A surface that mixes hydrocarbon with polar groups sets a binder two tasks: to cover the nonpolar side chains, and to compensate any polar atoms it strips of water. The site examined here, on a transglycosylase SLT domain-containing protein from Gemmatimonadota, was of this kind. Its helices and an adjoining loop placed leucine, isoleucine, tryptophan and proline among histidines and charged residues. Every structure and outcome below was predicted, and none rests on a binding measurement.

The target sequence was: MFCVICGQVPQQAAAQTPAPERSTGPLAKATAARENARRAERYDPMFKKYAKRYFGIGFDWRQFKAQAMAESNLDSTATSWVGARGLMQLMPSTFAAIQTVRPEFDRIDNPEWNIAAGIMHNRHLWKLWLPTVPDSERLRFMFGSYNAGEGNIARAHAAAIAKQLEPARWTSIEAIAPEVPRWRYRETLGYVRKIEANYTRIKAP

The starting binder, a nanobody, was: QVQLQESGGGLVQAGGSLRLSCAASGSGFPPFRMGWYRQAPGKQREFVAISFLGSTYYAGSVKGRFTISRDNAKNTVYLQMNSLEPEDTAVYYCNVLTYDGEYWGQGTQVTVSA

In silico complex, binder last:
């Protein structure tokens, strides 16, 4: 994702991280589980802080953690083949645009600023869809726009209208997606589903 | 940072027309989404029309009667309001979304007499 204000950006791929090494025995499994839990919680205070700052006290910060799991598996060093960086897989051009209004965000590789900038970018996408997409659907439009660029989702929304589908439903976007040219829609649709699956896991008792 | 200058409101008889305009200045970013909301006395502010990414969107109550257009070189959005009804009486607000935030105008009164 380049500059969302300057037009269309290339669709980004989520980075991958290596799976932990396999181990055997009950003690080794318990030790690995504790290490995974600590890794999974390392950035929770940052997600909480910036979700509250940009979305308010009532917004569930775990949505952005679920997104970061889909983007980087919470690996602050992740880089995609198209140059997306860090926990939220920001394009350097997107981060640079954010820096013009938040100059204290000095390095894209700083985990706190990567998270803060990613959530700030999501606030822009959330507000973009606010007049036309209800709360119950807007997260999917926001996440889809984050992955695909808002231009692809806007074209899908317009195509759904033209086909007399309900354009404010994500299922309509899914149905029309093959008709939007030059959009790798399977990646985007999979990305949104992955975030939802991650969120369900984070919330499970 | 963004300054919004609204104009074009006033008093008009039912069936008449008005054209509102709103110019945005002061940001280094071009506006992403420009649009209009309105608030009638005793009611919540409601969506009227928006323009972004070459597309336009309208509330059902104004579709076919109102037309939004935009001049990107001037960062200006227009609302052509035709076939006005007394129910269109409201304060009309310009709304602009840029990358650094959402901005609202001061509002311009539109009054449609029976």
């Amino acid at each position: 994702m380049f500059c969302v204000i300057c037009g269309q950006v290339p669709q980004q791929a989520a980075a991958q991280t290596p799976a932990p090494e396999r181990s055997t025995g009950p003690l080794a499994k318990a030790t690995a589980a504790r290490e995974n839990a600590r890794r999974a919680e390392r950035y929770d205070p940052m997600f909480k802080k910036y979700a509250k700052r940009y979305f308010g006290i009532g917004f569930d910060w775990r949505q952005f953690k679920a997104q970061a799991m889909a983007e980087s598996n919470l690996d602050s060093t992740a880089t995609s083949w198209v140059g997306a960086r860090g926990l939220m897989q920001l394009m350097p051009s997107t981060f640079a645009a954010i820096q013009t209004v938040r100059p204290e965000f000095d390095r894209i590789d700083n985990p706190e600023w990567n998270i803060a900038a990613g959530i700030m970018h999501n606030r822009h996408l959330w507000k973009l869809w606010l007049p036309t997409v209800p709360d119950s659907e807007r997260l999917r439009f926001m996440f889809g726009s984050y992955n695909a660029g808002e231009g692809n989702i806007a074209r899908a929304h317009a195509a759904a209208i033209a086909k007399q589908l309900e354009p404010a439903r994500w299922t309509s976007i899914e149905a029309i997606a093959p008709e939007v040219p030059r959009w790798r829609y399977r990646e985007t649709l999979g990305y949104v589903r992955k975030i939802e699956a991650n969120y369900t896991r984070i919330k499970a008792p | 940072q963004v300054q919004l200058q609204e104009s074009g409101g006033g008093l008009v008889q039912a069936g008449g027309s008005l054209r509102l305009s709103c110019a945005a200045s002061g940001s280094g970013f071009p506006p992403f989404r420009m649009g209009w909301y309105r608030q009638a006395p005793g009611k919540q502010r409601e969506f009227v029309a928006i323009s972004f990414l070459g597309s336009t969107y309208y509330a059902g109550s104004v579709k076919g009667r109102f037309t939004i257009s935009r001049d990107n070189a001037k960062n200006t959005v227009y609302l052509q309001m035709n076939s006005l009804e007394p129910e269109d009486t409201a304060v009309y607000y310009c709304n602009v979304l840029t990358y650094d935030g959402e901005y609202w105008g001061q509002g311009t009164q539109v009054t449609v007499s029976a």

Residues were numbered sequentially along each chain, not by an antibody scheme. Each mutant was made from, and compared with, the best design so far, termed the baseline.

## Mutant 1: R33M, F52G, L53F, Y99T

With R33M in CDR1, F52G and L53F in CDR2 and Y99T in CDR3, the nanobody was predicted to bind far more weakly. In the baseline, R33 hydrogen-bonded to the backbone of target K127 and L128, F52 lay against target L128 and W129, and L53 met target E150. Binder Y99 rested on target I98, H121 and H124 and hydrogen-bonded to H121. The mutant could not be placed reliably, and no single substitution could be blamed.

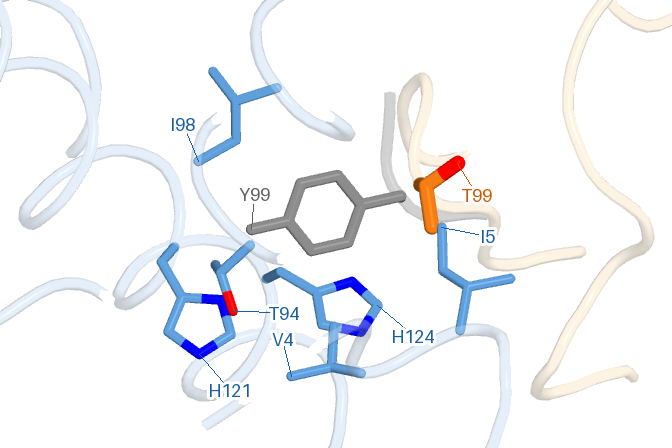
Y99T near target I98, H121 and H124, overlaid on the baseline pose, with the old side chain gray, the new one orange and target residues blue. In every panel, a dashed line is a polar contact in that particular model; a bond that most other predictions lack is treated as absent in the text.

## Mutant 2: Y99M

Y99M alone was far inferior by the score, and its binding geometry was uncertain. Methionine is hydrophobic but has neither a ring to lay against the target's histidines nor a hydroxyl to offer H121, so either loss may have mattered.

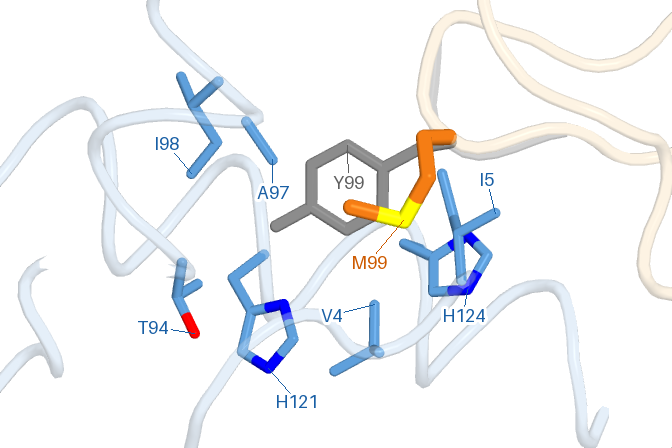
Y99M overlaid on the baseline pose, near target A97, I98, H121 and H124.

## Mutant 3: F52L, L97V

Weaker binding was predicted for F52L combined with L97V in CDR3. Binder L97 had lain against target H124, K127 and L128, sharing the last with F52. Shrinking both side chains may have left that leucine poorly covered, although no dependable pose confirmed this.

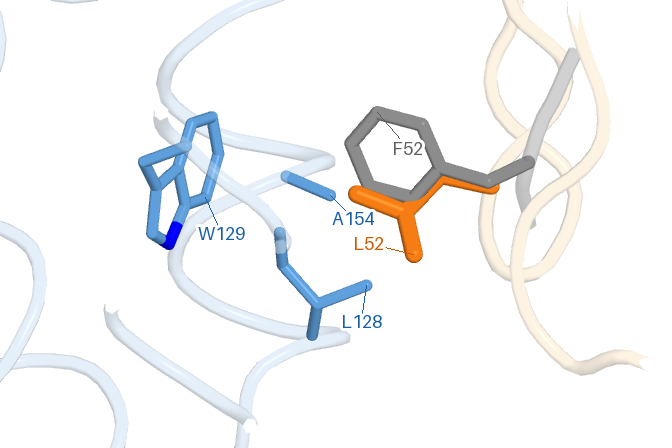
F52L beside target L128, W129 and A154.

## Mutant 4: P30L, E102M

The pairing of P30L in CDR1 with E102M in CDR3 was inferior by the score and yielded no trustworthy pose. Binder P30 had made no consistent contact, and E102 only grazed target K127. Contacts therefore explained little, though losing proline may have loosened the loop.

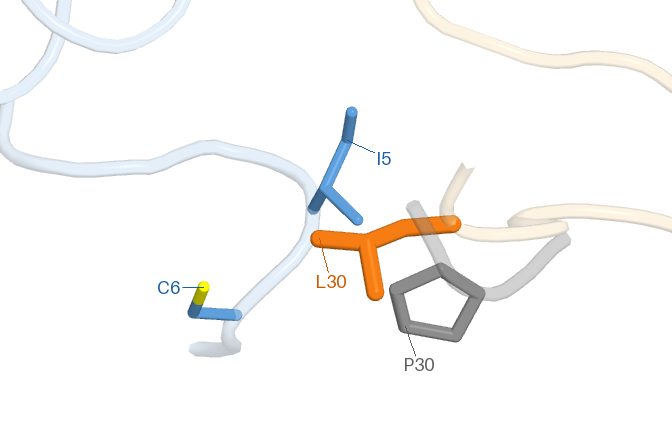
P30L overlaid on the baseline pose, near target I5 and C6.

## Mutant 5: L97F, Y99F

Placing phenylalanine at two CDR3 positions, L97F and Y99F, weakened predicted binding and left the pose unresolved. Position 99 kept its ring but lost the hydroxyl available to target H121, while position 97 became bulkier beside target K127 and L128. The two effects could not be separated.

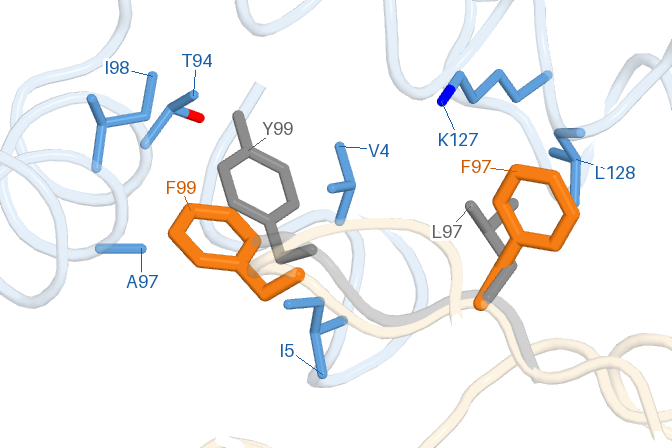
Y99F and L97F overlaid on the baseline pose, near target A97, I98, K127 and L128.

## Mutant 6: R33I

The single substitution R33I was predicted to bind much more weakly. Arginine had touched target P131 and donated hydrogen bonds to the backbone of K127 and L128, which the short, nonpolar isoleucine side chain cannot do. That loss was the likely cause, though the new arrangement remained uncertain.

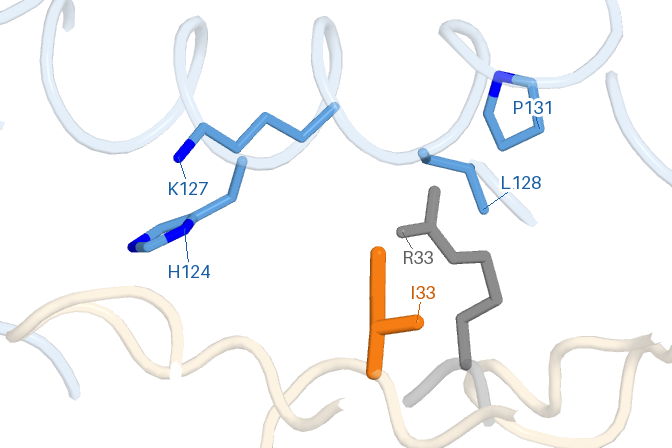
R33I with target H124, K127, L128 and P131.

## Mutant 7: L97E

L97E proved greatly inferior by the score, with no convincing placement on the target. Glutamate might in principle have paired with target K127, but the leucine had also covered H124 and L128. Burying a carboxylate there probably cost more than an ion pair could repay.

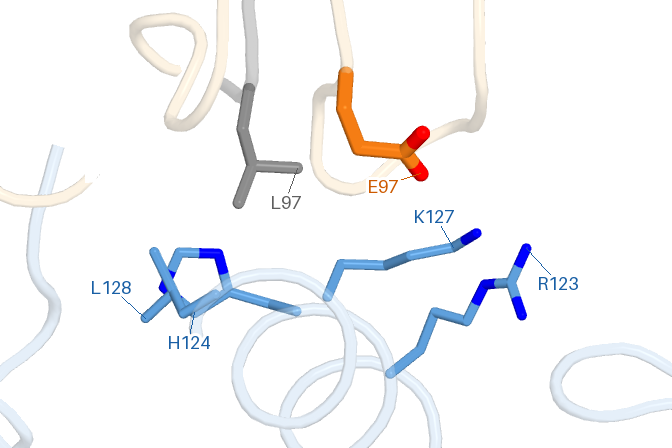
L97E among target R123, H124, K127 and L128.

## Mutant 8: R33Y, F52L, L97H, Y99V

Much weaker binding was predicted when R33Y, F52L, L97H and Y99V were introduced together. All four original residues had contacted the target between I98 and P131, two of them through hydrogen bonds. The mutant had no reliable pose, and its outcome agreed with the single substitutions at 33, 97 and 99 without showing which dominated.

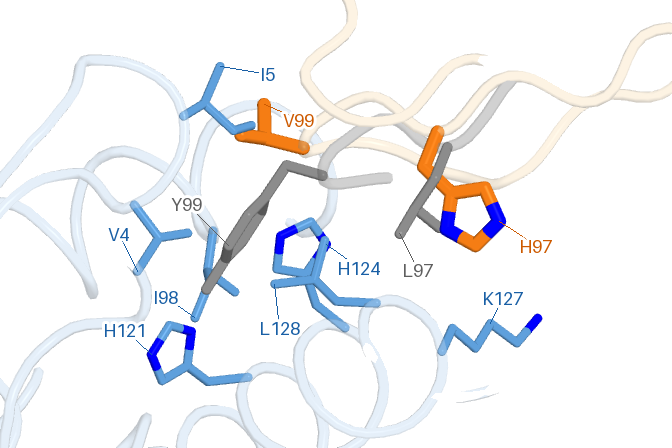
Y99V and L97H overlaid on the baseline pose, near target H121, H124, K127 and L128.

## Mutant 9: F52V, S55F, Y57Q, Y99F

The CDR2 substitutions F52V, S55F and Y57Q, together with Y99F, gave a design inferior by the score. Binder Y57 had rested on target T132 and H157, whereas S55 only brushed A158. Two contacting rings and the hydroxyl at 99 disappeared at once, and the doubtful pose could not distinguish their effects.

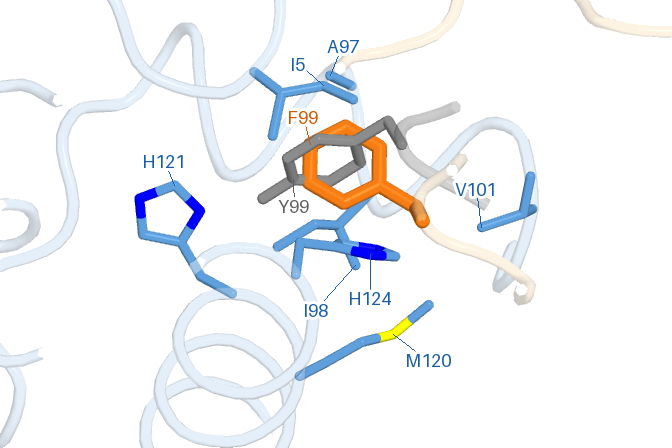
Y99F near target I98, V101, H121 and H124.

## Mutant 10: Y57H

Y57H left predicted binding essentially unchanged. The smaller ring stayed against target T132 but no longer met H157, suggesting that this contact contributed little here. The baseline was retained.

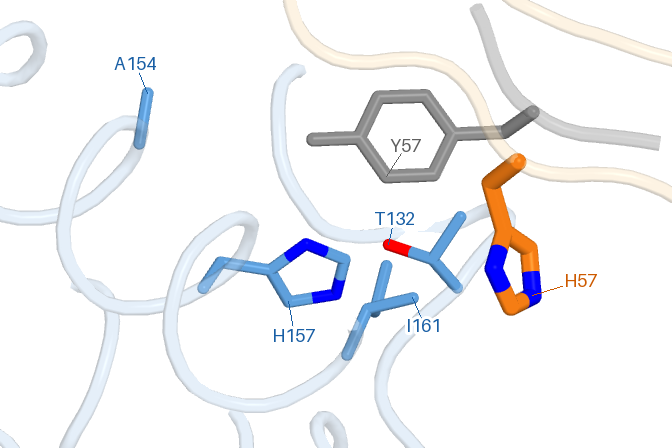
Y57H with target T132, A154, H157 and I161.

## Mutant 11: P30T, Y57L, T98A, Y99L

A mutant bearing P30T, Y57L, T98A and Y99L was predicted to bind more weakly, in no well-defined orientation. Binder P30 and T98 had been marginal to the interface, the latter just reaching target H124. Given mutant 2, losing Y99 was a plausible cause, but it was not isolated.

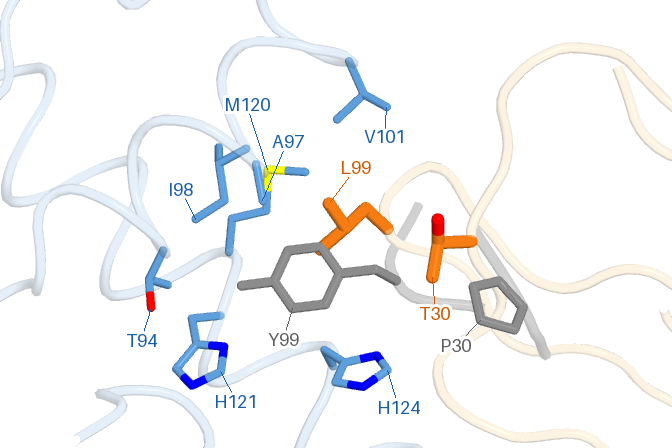
Y99L and P30T with target A97, I98, H121 and H124.

## Mutant 12: F52R

F52R was superior by the score and became the baseline. Arginine preserved the packing on target L128 and W129 and added hydrogen bonds to T132 and the backbone of L128 and L130. Binder R33 also gained a bond to the L130 backbone, while L53 left target E150. Arginine's hydrocarbon stem apparently stood in for the ring, leaving its guanidinium to engage nearby polar atoms.

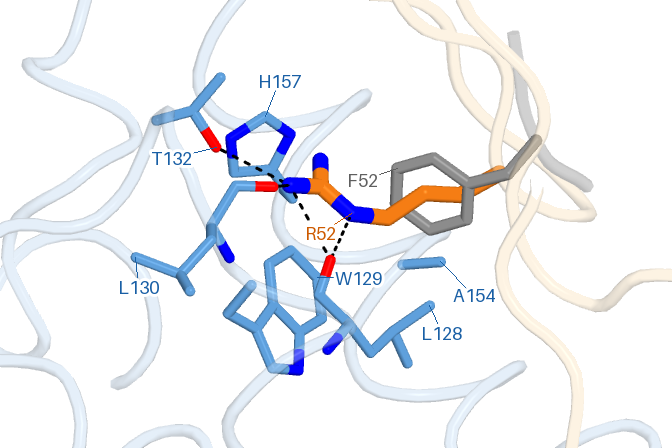
F52R beside target L128, W129, L130 and T132.

## Mutant 13: F32Y

Adding a hydroxyl in CDR1 through F32Y gave far tighter predicted binding, and the substitution was carried forward. Either ring lay on target H124. Elsewhere, binder L53 gained contact with target L128, E150 and A154, while R33 ceased to pack on L128. The binder may have settled differently, but the contacts of Y32 itself did not account for so large a gain.

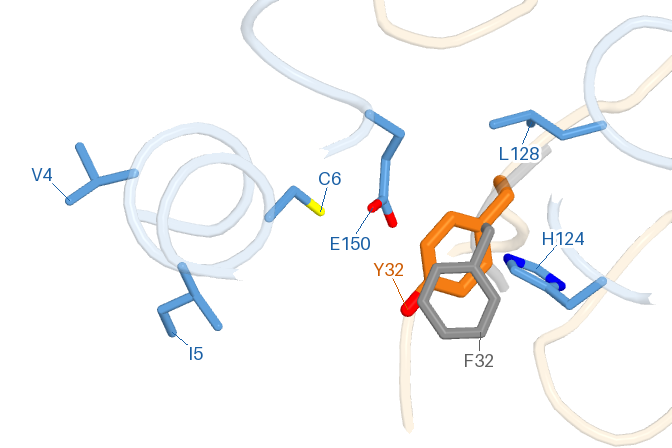
F32Y with target I5, H124, L128 and E150.

## Mutant 14: Y99G

Removing a side chain by Y99G made the design far inferior by the score. Packing on target I98 and H121 vanished, as did the hydrogen bond to H121, leaving only a glancing contact with H124. Even this stronger baseline evidently relied on the tyrosine.

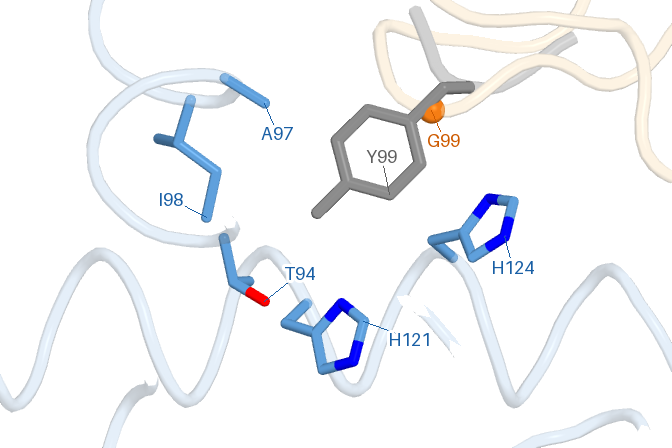
Y99G near target I98, H121 and H124.

## Mutant 15: Y57F, D100A

Y57F with D100A in CDR3 was predicted to bind more tightly, and both entered the baseline. Phenylalanine kept the contacts with target T132, H157 and I161, giving up a hydrogen bond that Y57 had by then formed with H157. Alanine scarcely reached target V101, against which aspartate had lain. Removing a charge from beside valine may have helped, but neither substitution was tested alone.

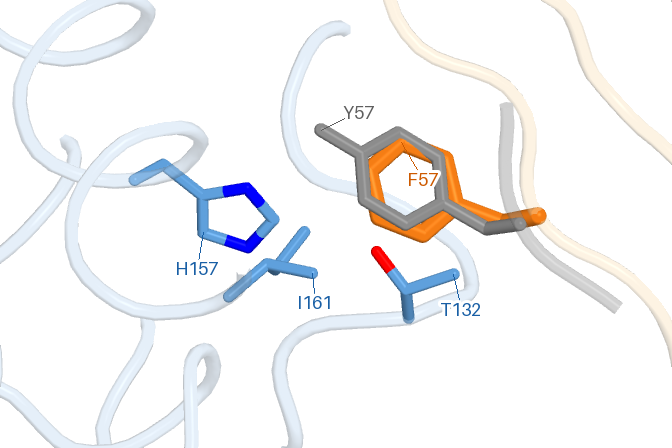
Y57F against target T132, H157 and I161.

## Mutant 16: R52L, L53A

The adjacent substitutions R52L and L53A were inferior by the score. Leucine at 52 still covered target L128 and W129 but lost arginine's hydrogen bonds, and alanine at 53 kept target E150 while relinquishing L128 and A154. Neighbouring contacts shifted, and binder R33 lost its bond to the target L130 backbone. The new packing of binder R33 and F47 apparently did not compensate.

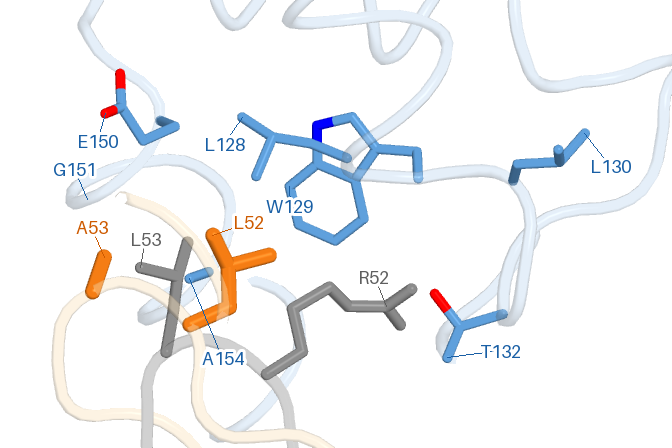
R52L and L53A near target L128, W129, T132, E150 and A154.

## Mutant 17: F29S, R52F, L53A, T98N

Tighter binding was predicted for F29S, R52F, L53A and T98N together, and all four were kept. The restored F52 lacked arginine's hydrogen bonds but spanned target L128, W129 and E150, with A53 also on E150. Binder F57 gained target W129 and lost I161, and E102 lost a salt bridge to target K127.

Binder S29 lightly touched target T100 and V101, where F29 had no longer held a stable contact, and N98, like threonine, only skimmed H124. The contrast with mutant 16 suggested that a ring suited position 52 better than leucine, although F29S and T98N could also have been responsible.

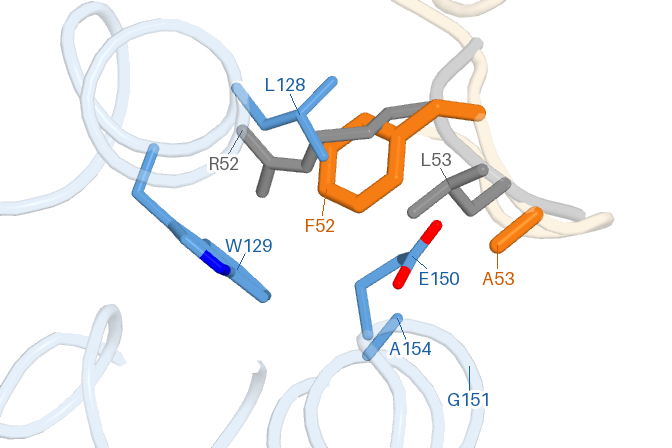
R52F and L53A, with the two binders overlaid, near target L128, W129, E150 and A154.

## Mutant 18: F57Y, L97I

F57Y combined with L97I was predicted to bind more weakly. Tyrosine kept target W129, T132 and H157 but lost A154. Isoleucine retained only target K127, losing H124 and L128, perhaps because its branch lies closer to the backbone. Either loss could have contributed.

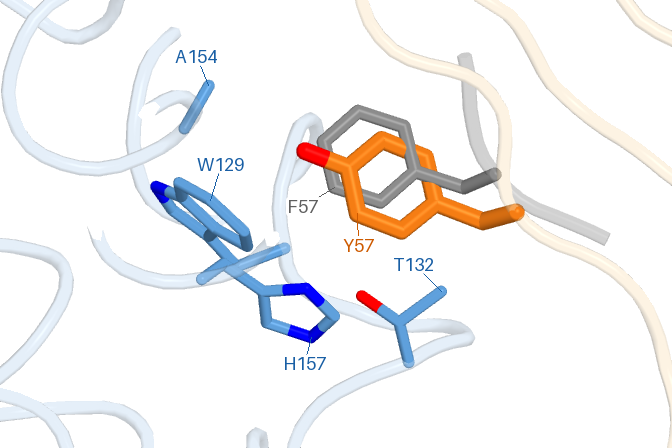
F57Y beside target W129, T132, A154 and H157.

## The resulting design and the demands of the site

Mutant 17 was the best design overall, far superior to the start by the score and with a confidently predicted interface. It carried F29S, F32Y, L53A, Y57F, T98N and D100A, position 52 having returned to phenylalanine.

Its sequence was: QVQLQESGGGLVQAGGSLRLSCAASGSGSPPYRMGWYRQAPGKQREFVAISFAGSTFYAGSVKGRFTISRDNAKNTVYLQMNSLEPEDTAVYYCNVLNYAGEYWGQGTQVTVSA

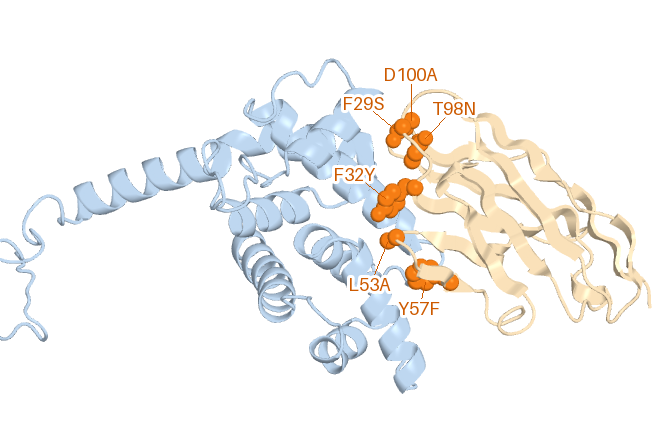
The final complex, with the target pale blue, the binder pale orange and side chains that differ from the start as orange spheres.

The predictions favored a core of four binder residues around target H121, H124, K127 and L128. Position 99 called for tyrosine, packed on A97, I98 and both histidines and hydrogen-bonded to H121. Position 33 called for arginine to reach the K127 backbone, and 97 for leucine to cover H124, K127 and L128. Position 32 favored tyrosine, which in the final model lay on H124 and L128 and hydrogen-bonded to E150.

Beside this core, the predictions favored arginine or phenylalanine at binder position 52, long or broad enough to cover target L128 and W129, and a ring at 57 against T132. Framework F47 and CDR2 I50 covered target P131 but were never varied, and alanine at 53 and 100 was accepted in combination. The clearest changes to avoid were removing the tyrosine at 99, replacing R33 with a nonpolar residue and placing a negative charge at 97.